# Minibinder design against a Simiduia AMP-dependent synthetase and ligase

The target was an AMP-dependent synthetase and ligase from Simiduia, possibly a single domain of that protein.

Target sequence: MADKPLMPRIELQDGPASDVCRLRLRIEDDLFWFDGHFPDTPILPGVVQMNWARQLGFALWPECEWIRRASNLEVVKFQQVVRPGDSVELVLTLERDRQRLGFAYSAGEKHYSSGRLVVVA

Its site combined a largely hydrophobic helical surface (F32, W33, V47, M50), a strand edge around L73 to F78, and a loop running through H37 to P45. The polar N51, R54 and S71 lay alongside.

Starting binder, 63 residues: EIDFDAFEKDSKPSEEEKKYFRRVLEKLLELFQEGKPEEVKKVMKEAREKYKGKKYFRVVFYI

Predicted starting complex, target first:
Amino acid sequence: MADKPLMPRIELQDGPASDVCRLRLRIEDDLFWFDGHFPDTPILPGVVQMNWARQLGFALWPECEWIRRASNLEVVKFQQVVRPGDSVELVLTLERDRQRLGFAYSAGEKHYSSGRLVVVA
Amino acid sequence: EIDFDAFEKDSKPSEEEKKYFRRVLEKLLELFQEGKPEEVKKVMKEAREKYKGKKYFRVVFYI
Repeated sequence: MADKPLMPRIELQDGPASDVCRLRLRIEDDLFWFDGHFPDTPILPGVVQMNWARQLGFALWPECEWIRRASNLEVVKFQQVVRPGDSVELVLTLERDRQRLGFAYSAGEKHYSSGRLVVVA
Repeated sequence: EIDFDAFEKDSKPSEEEKKYFRRVLEKLLELFQEGKPEEVKKVMKEAREKYKGKKYFRVVFYI
């Protein structure tokens, strides 16, 4: 029994030196998150997109320990589904002084999701 | 807070539905932090079954 990956293939495109990072994600069909979600129509869960943003944000800015604990969400929007085979850009925007991490998933004019992760007050 | 105004304008959740959704999301994020992906999928499935067919739930849980 082989473990399916929990994370996509990731390529850093720009950053993180300016508190903004641009990442390329290759959404392959063997991700754990596609099993049973949904039969005949694989769709990447939105909550997984939010969690990936948190995990990648902490990996990029590990000095910001609050990112690991950022479990509250603001201005979350899901506009289009992400499917196996998609090549997706993730932009992470760190608001260092406000302890906020912005995320946006897109491909050209196609907007998949966006939001802000914050620490529970 | 989750932006409930991002739902389609013909379908708005009740205050009770908003409270349920917040509890589910908090639970999911806790399970992610604890490294429990199988339990994440279980909670996601339970939530989807409870509100199957509701537009706001489907949009947020395109998830």

Binder helix 2 rested on target V47 and its neighbours, while helix 3 covered target F32 and W33. Nothing was assayed, so all structures and binding effects here are model predictions. Replacements always refer to the binder, and each design was compared with its parent, the best design up to that point.

## 1. L25F and R48L

L25F with R48L left predicted binding about the same. In helix 2, L25 had contacted target L73, and the larger phenylalanine also reached V47 and M50. In helix 3, L48 lost arginine's contact with target F38. The binder shifted, and the broader hydrophobic coverage brought no net benefit, so the parent was kept.

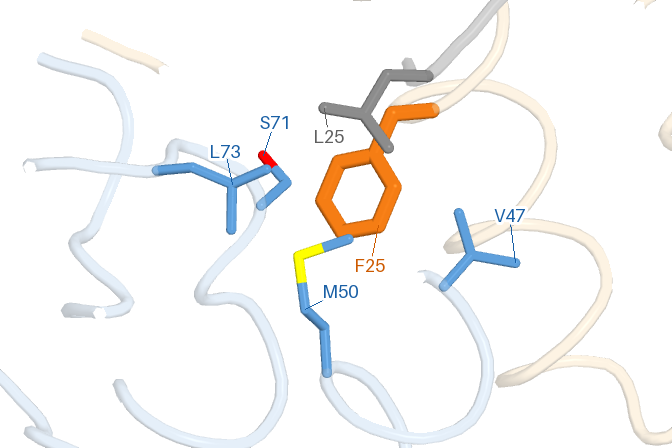
L25F beside target V47, M50, S71 and L73, with the old side chain gray, the new one orange and target residues blue. Throughout, dashed lines are the polar contacts of just the one model drawn; the text follows the consensus of the predictions, so the two can differ.

## 2. A6I, E26R and R48H

Together, A6I, E26R and R48H are expected to leave affinity essentially unchanged. In helix 1, A6 had only grazed the target, whereas the bulkier isoleucine lay against target K77 and F78. R26 reached target V120 where glutamate had no steady partner, but H48 lost target F38. None was carried forward.

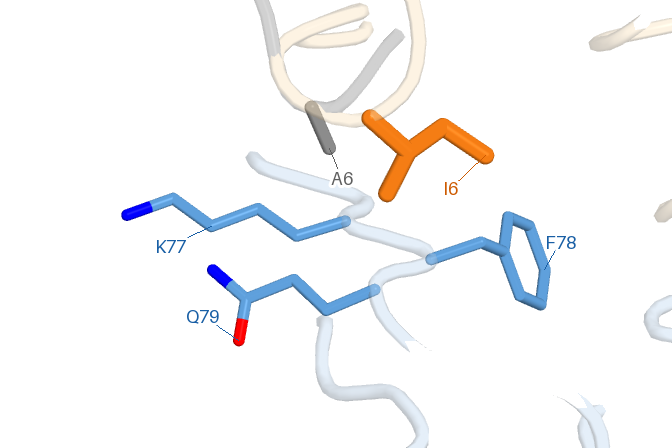
A6I with target K77, F78 and Q79, the old binder overlaid on the new pose.

## 3. D3S and I63P

Predicted binding was similar with D3S and I63P. Near the N-terminus, S3 made a backbone hydrogen bond with target V76, which D3 had only brushed. At the C-terminus, proline traded isoleucine's contact with target V47 for a backbone hydrogen bond to H37. The binder moved and its R48 left target F38. The parent stayed.

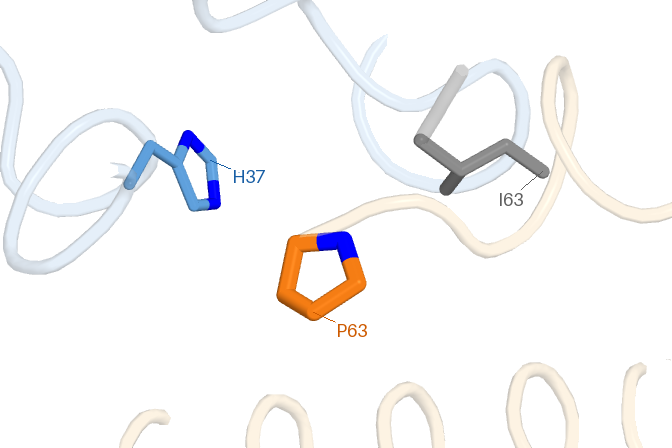
I63P with target H37, the old binder overlaid on the new pose.

## 4. F32L, V59M and I63V

F32L, V59M and I63V made little difference to predicted affinity. In helix 2, leucine kept phenylalanine's contacts with target W33, V47 and N51 but lost V48. The longer M59 in helix 4 reached target F78 and Q79, while V63 left V47. Gains and losses may have cancelled in the shifted pose, and the parent was retained.

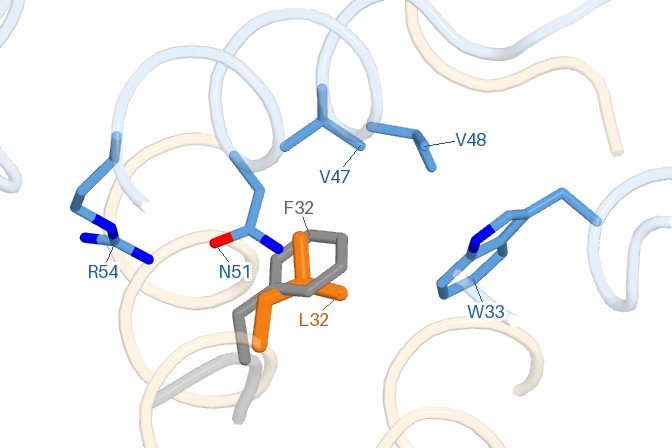
F32L among target W33, V47, V48, N51 and R54.

## 5. E1S, E26K and I63P

E1S, E26K and I63P are together expected to enhance affinity. The backbone hydrogen bond at position 1 moved from target L73 to V75. K26 lightly touched target S71 and N72, where glutamate had no steady contact, and P63 left V47 to skim W33 and P45.

As the binder shifted, its A6, L25 and L29 gained target K77, M50 and N51, respectively, although its R48 lost F38. Better seating of helix 2 may explain the gain, but no single replacement can be credited. This design became the parent.

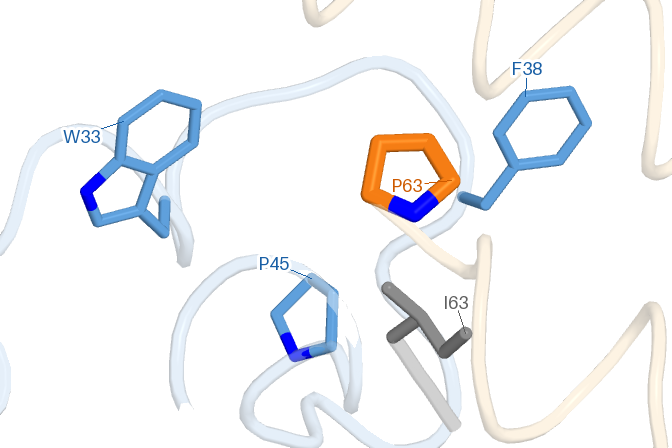
I63P with target W33, F38 and P45, the old binder overlaid on the new pose.

## 6. F32W

With F32W alone, predicted binding was weaker. Tryptophan met the same target residues as phenylalanine: W33, V47, V48 and N51. Along helix 2, however, binder L25 lost target M50, and L29 lost target N51 and its backbone hydrogen bond to R54. The larger ring probably disturbed how the helix sat. It was not kept.

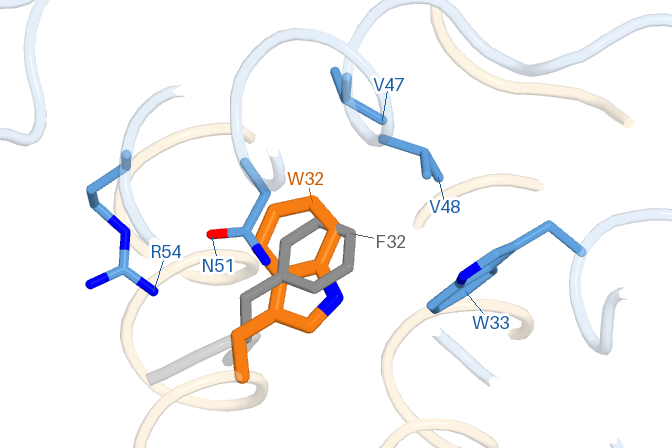
F32W among target W33, V47, V48, N51 and R54.

## 7. L29N, E30R and F32W

The helix 2 replacements L29N, E30R and F32W are expected to reduce affinity. N29 hydrogen-bonded to target R54 and the R68 backbone but gave up leucine's contact with N51. R30 lost glutamate's faint contacts with target R54 and S71, and W32 kept phenylalanine's partners. Since F32W was unfavorable alone, the effect of the other two remained unclear. The parent stayed.

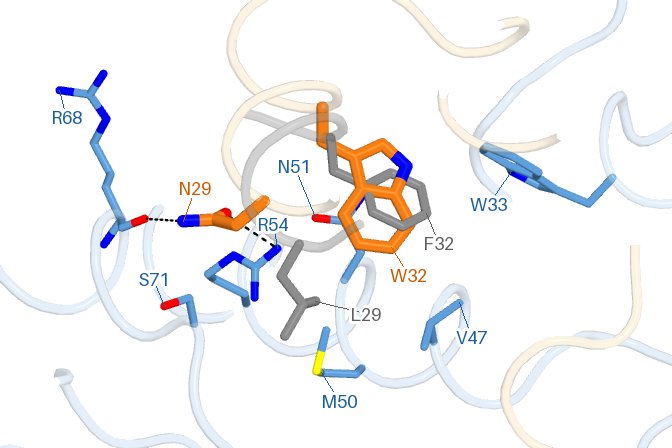
F32W and L29N with target W33, V47, M50, N51, R54, R68 and S71.

## 8. Q33R and P63F

Q33R and P63F produced no appreciable change in predicted binding. In helix 2, Q33 had lain against target R54 and hydrogen-bonded to the R68 backbone. Arginine only skirted that patch, perhaps repelled by its positive charge. F63, like proline, made only glancing contacts. A new salt bridge from binder K41 to target D35 may have offset the losses as the pose changed. Neither replacement was kept.

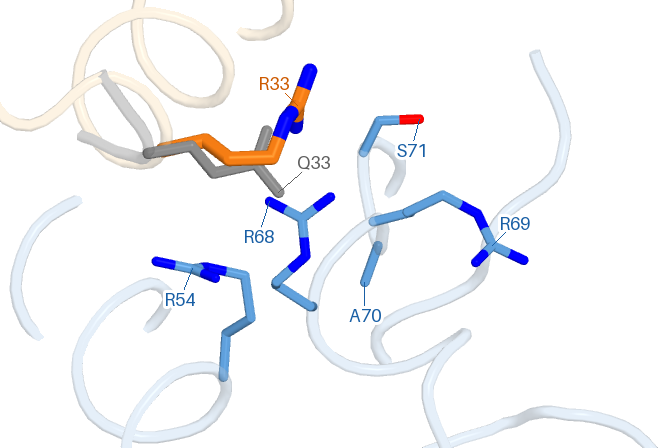
Q33R beside target R54, R68, R69, A70 and S71.

## 9. F7L, E49Y and P63E

Predicted binding weakened with F7L, E49Y and P63E. In helix 1, L7 still met target F78, though with a smaller side chain. Position 49 in helix 3 had no steady partner before or after. E63 lost proline's light contact with target W33 and P45, and binder V60 lost target V47. A charged residue may have loosened the C-terminus from this hydrophobic surface, but it was not tested alone. The parent was retained.

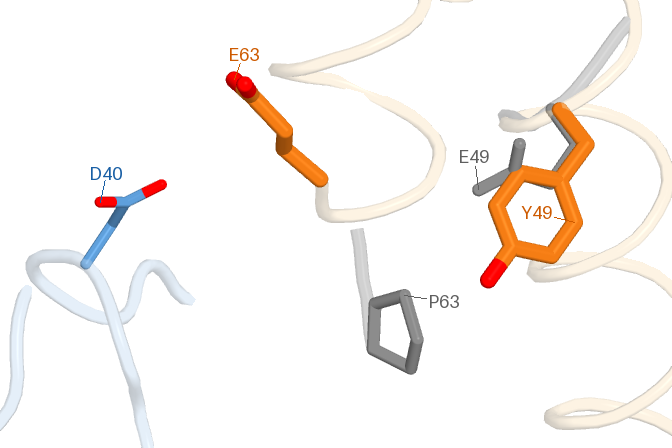
P63E and E49Y with target D40, the old binder overlaid on the new pose.

## 10. D3E, E30D and F61H

D3E, E30D and F61H are expected to reduce affinity substantially. D3 had rested on target V75, which glutamate only grazed. The shorter D30 no longer brushed target R54, and the more polar H61 lost phenylalanine's slight contact with V47. The binder shifted, and its A6, F7 and L25 lost target K77, F78 and M50. That wider loss probably mattered, though its source was unresolved. The design was dropped.

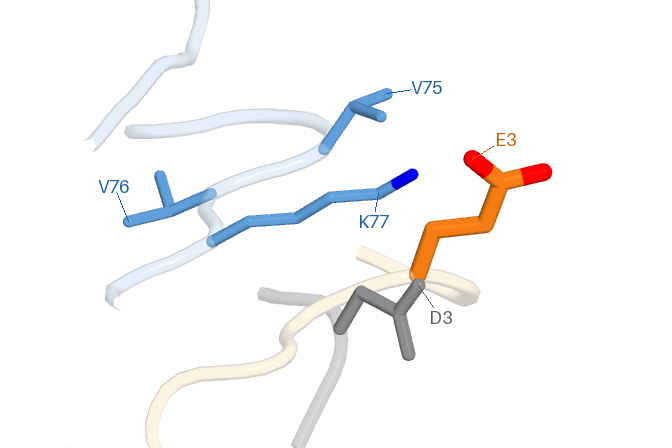
D3E beside target V75, V76 and K77.

## 11. I2A and P37V

Predicted binding was stronger with I2A and P37V. The small A2 retained only a trace of isoleucine's contact with target L73. In helix 3, V37 met target L6, F32 and W33, as proline had. Binder L29 gained target M50 and V60 gained G46, while binder E38 and K41 lost contacts around target F32 and W33.

Valine restores a backbone NH and may have let the helices settle differently, but the contacts did not clearly explain the gain or separate the replacements. Both entered the new parent.

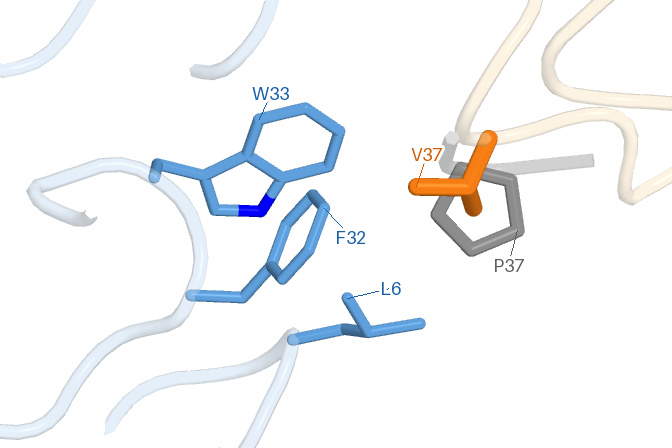
P37V against target L6, F32 and W33.

## 12. L25V

L25V alone is expected to enhance affinity. Leucine had contacted target V47, M50 and L73, and valine kept the latter two. Binder Y62 gained target P42, while D3 lost target V75 and L29 eased away from the R54 side chain. A compact hydrophobic residue may have let helix 2 fit more comfortably, even with fewer partners. This design became the parent.

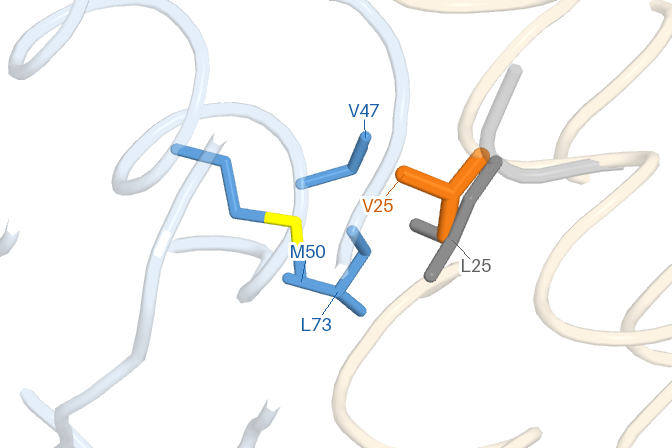
L25V beside target V47, M50 and L73.

## 13. F4R and K26E

F4R with K26E made predicted binding much weaker. In the parent, F4 in helix 1 lay against target Q79 and K26 against S71. The variant could not be placed reliably, so its contacts were unknown. Earlier designs had accommodated E26, which casts some suspicion on exchanging the aromatic F4 for a charge, but neither replacement was isolated. Both were discarded.

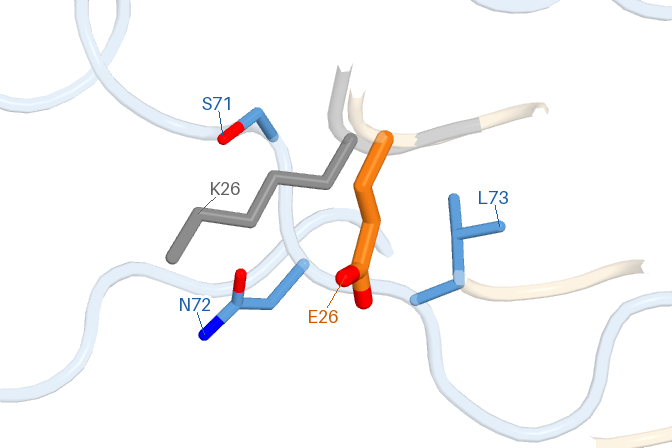
K26E near target S71, N72 and L73.

## 14. F4Y, D5E and M44F

F4Y, D5E and M44F are expected to reduce affinity sharply. F4 had contacted target Q79, D5 had no steady partner, and M44 in helix 3 had rested on target P45 and V47. The replacements added a hydroxyl, a longer acidic chain and a rigid ring, respectively. No dependable binding arrangement emerged to show which was responsible, and the parent stayed.

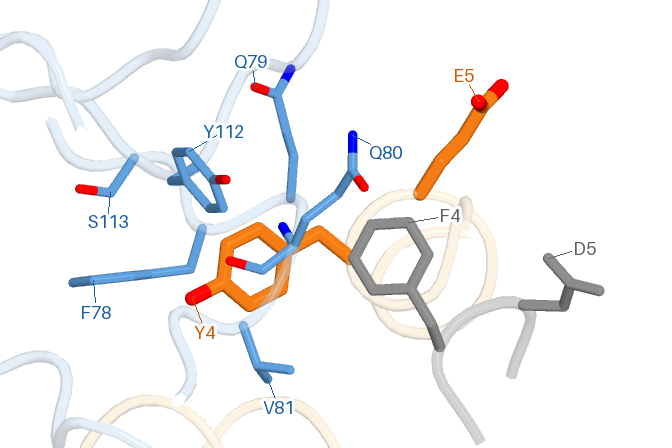
F4Y and D5E with target F78, Q79, Q80, V81, Y112 and S113, the variant overlaid on the earlier design's pose.

## 15. D5E

On its own, D5E left predicted affinity about level. Unlike aspartate, E5 lay against target K77 and made a backbone hydrogen bond with V76. Binder F7 also gained a backbone bond with target F78. These additions brought no clear benefit, and D5E was not adopted, but it now seemed an unlikely cause of the loss in design 14.

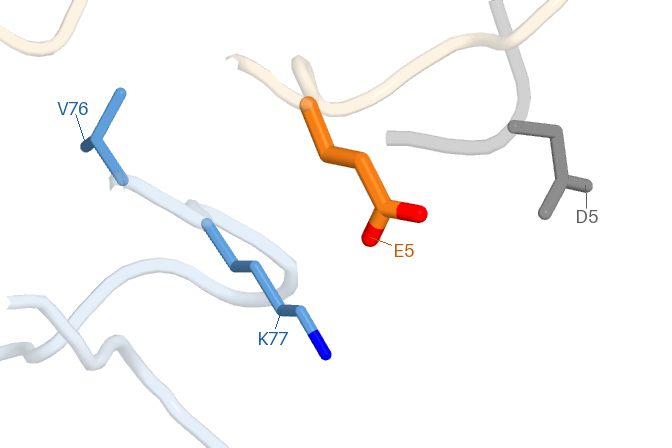
D5E with target V76 and K77, the old binder overlaid on the new pose.

## 16. L29H, Y62L and P63S

Predicted binding was far weaker with L29H, Y62L and P63S. H29 hydrogen-bonded to target R54 and the R68 backbone but lost leucine's contacts with M50 and N51. Near the C-terminus, Y62 had spread across target H37, P42, I43 and P45, whereas leucine met only F38. S63 lost proline's backbone bond to target H37.

As in design 7, polar bonds at position 29 accompanied a loss, although the diminished loop contacts could equally have been responsible here. The parent was kept.

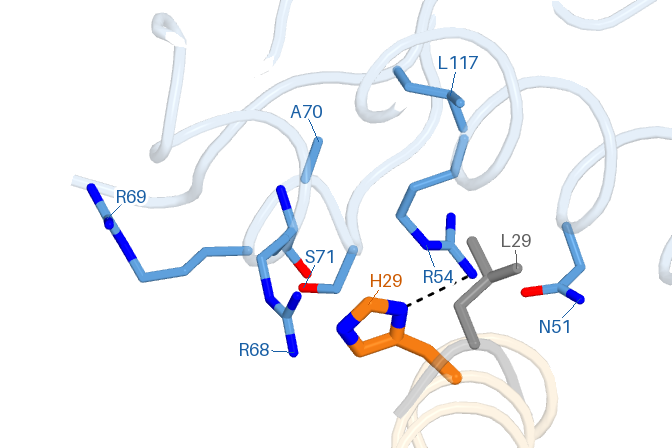
L29H with target N51, R54, R68, R69, A70, S71 and L117.

## 17. M44F

M44F alone is expected to reduce affinity greatly. Methionine had fitted against target P45 and V47, and with phenylalanine the binder had no reliable placement. The rigid ring probably could not occupy a space suited to a flexible chain. This replacement could also account for design 14, leaving the effect of F4Y unknown. It was not kept.

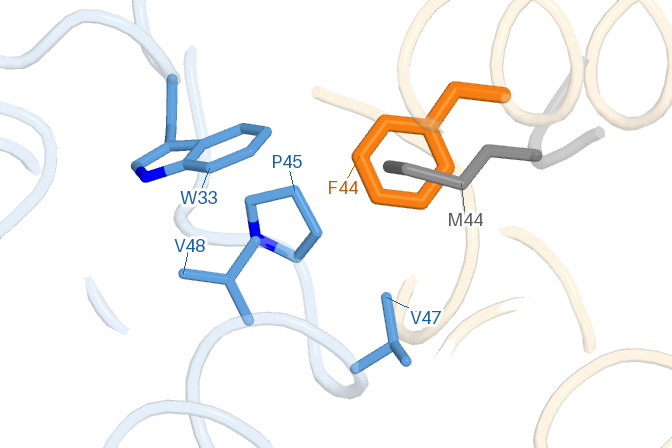
M44F near target W33, P45, V47 and V48.

## What the predictions favor

Design 12 was the best overall, with predicted binding far stronger than at the start and a confidently modelled interface. It carried E1S, I2A, L25V, E26K, P37V and I63P.

Final sequence: SADFDAFEKDSKPSEEEKKYFRRVVKKLLELFQEGKVEEVKKVMKEAREKYKGKKYFRVVFYP

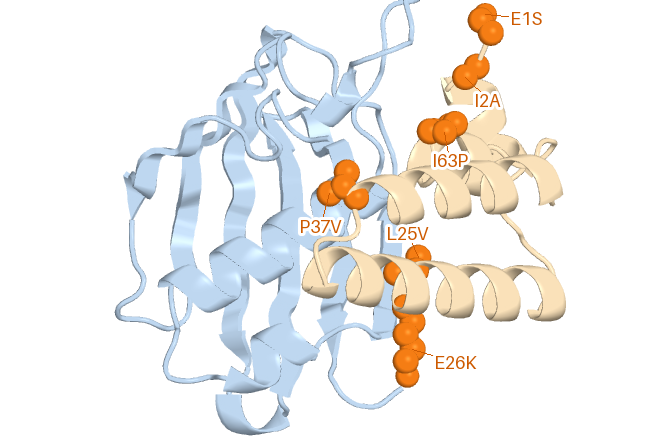
The whole final complex, with the target pale blue, the binder pale orange and side chains that differ from the start as orange spheres.

The predictions favor hydrophobic side chains of well-matched size. Single replacements gave the clearest evidence: compact V25 against target M50 and L73, phenylalanine over tryptophan at binder position 32 against target W33 and V47, and flexible M44 over phenylalanine against target P45 and V47.

With less certainty, they favor binder L29 against target M50 and N51, and V37 against target L6, F32 and W33. Aromatic F4 and F7 covered target Q79 and F78. At the other end, binder V59 and V60 made backbone hydrogen bonds around target G46, while Y62 and P63 held the target loop containing H37.

The predictions argue against extra bulk at binder positions 32 and 44. Combined replacements also suggest caution with polar residues at 29 and 61, charges at 4 and 63, and removal of the ring at 62. Added contacts often left predicted affinity unchanged, so the fit of the central hydrophobic surface appeared to matter more than extending the interface.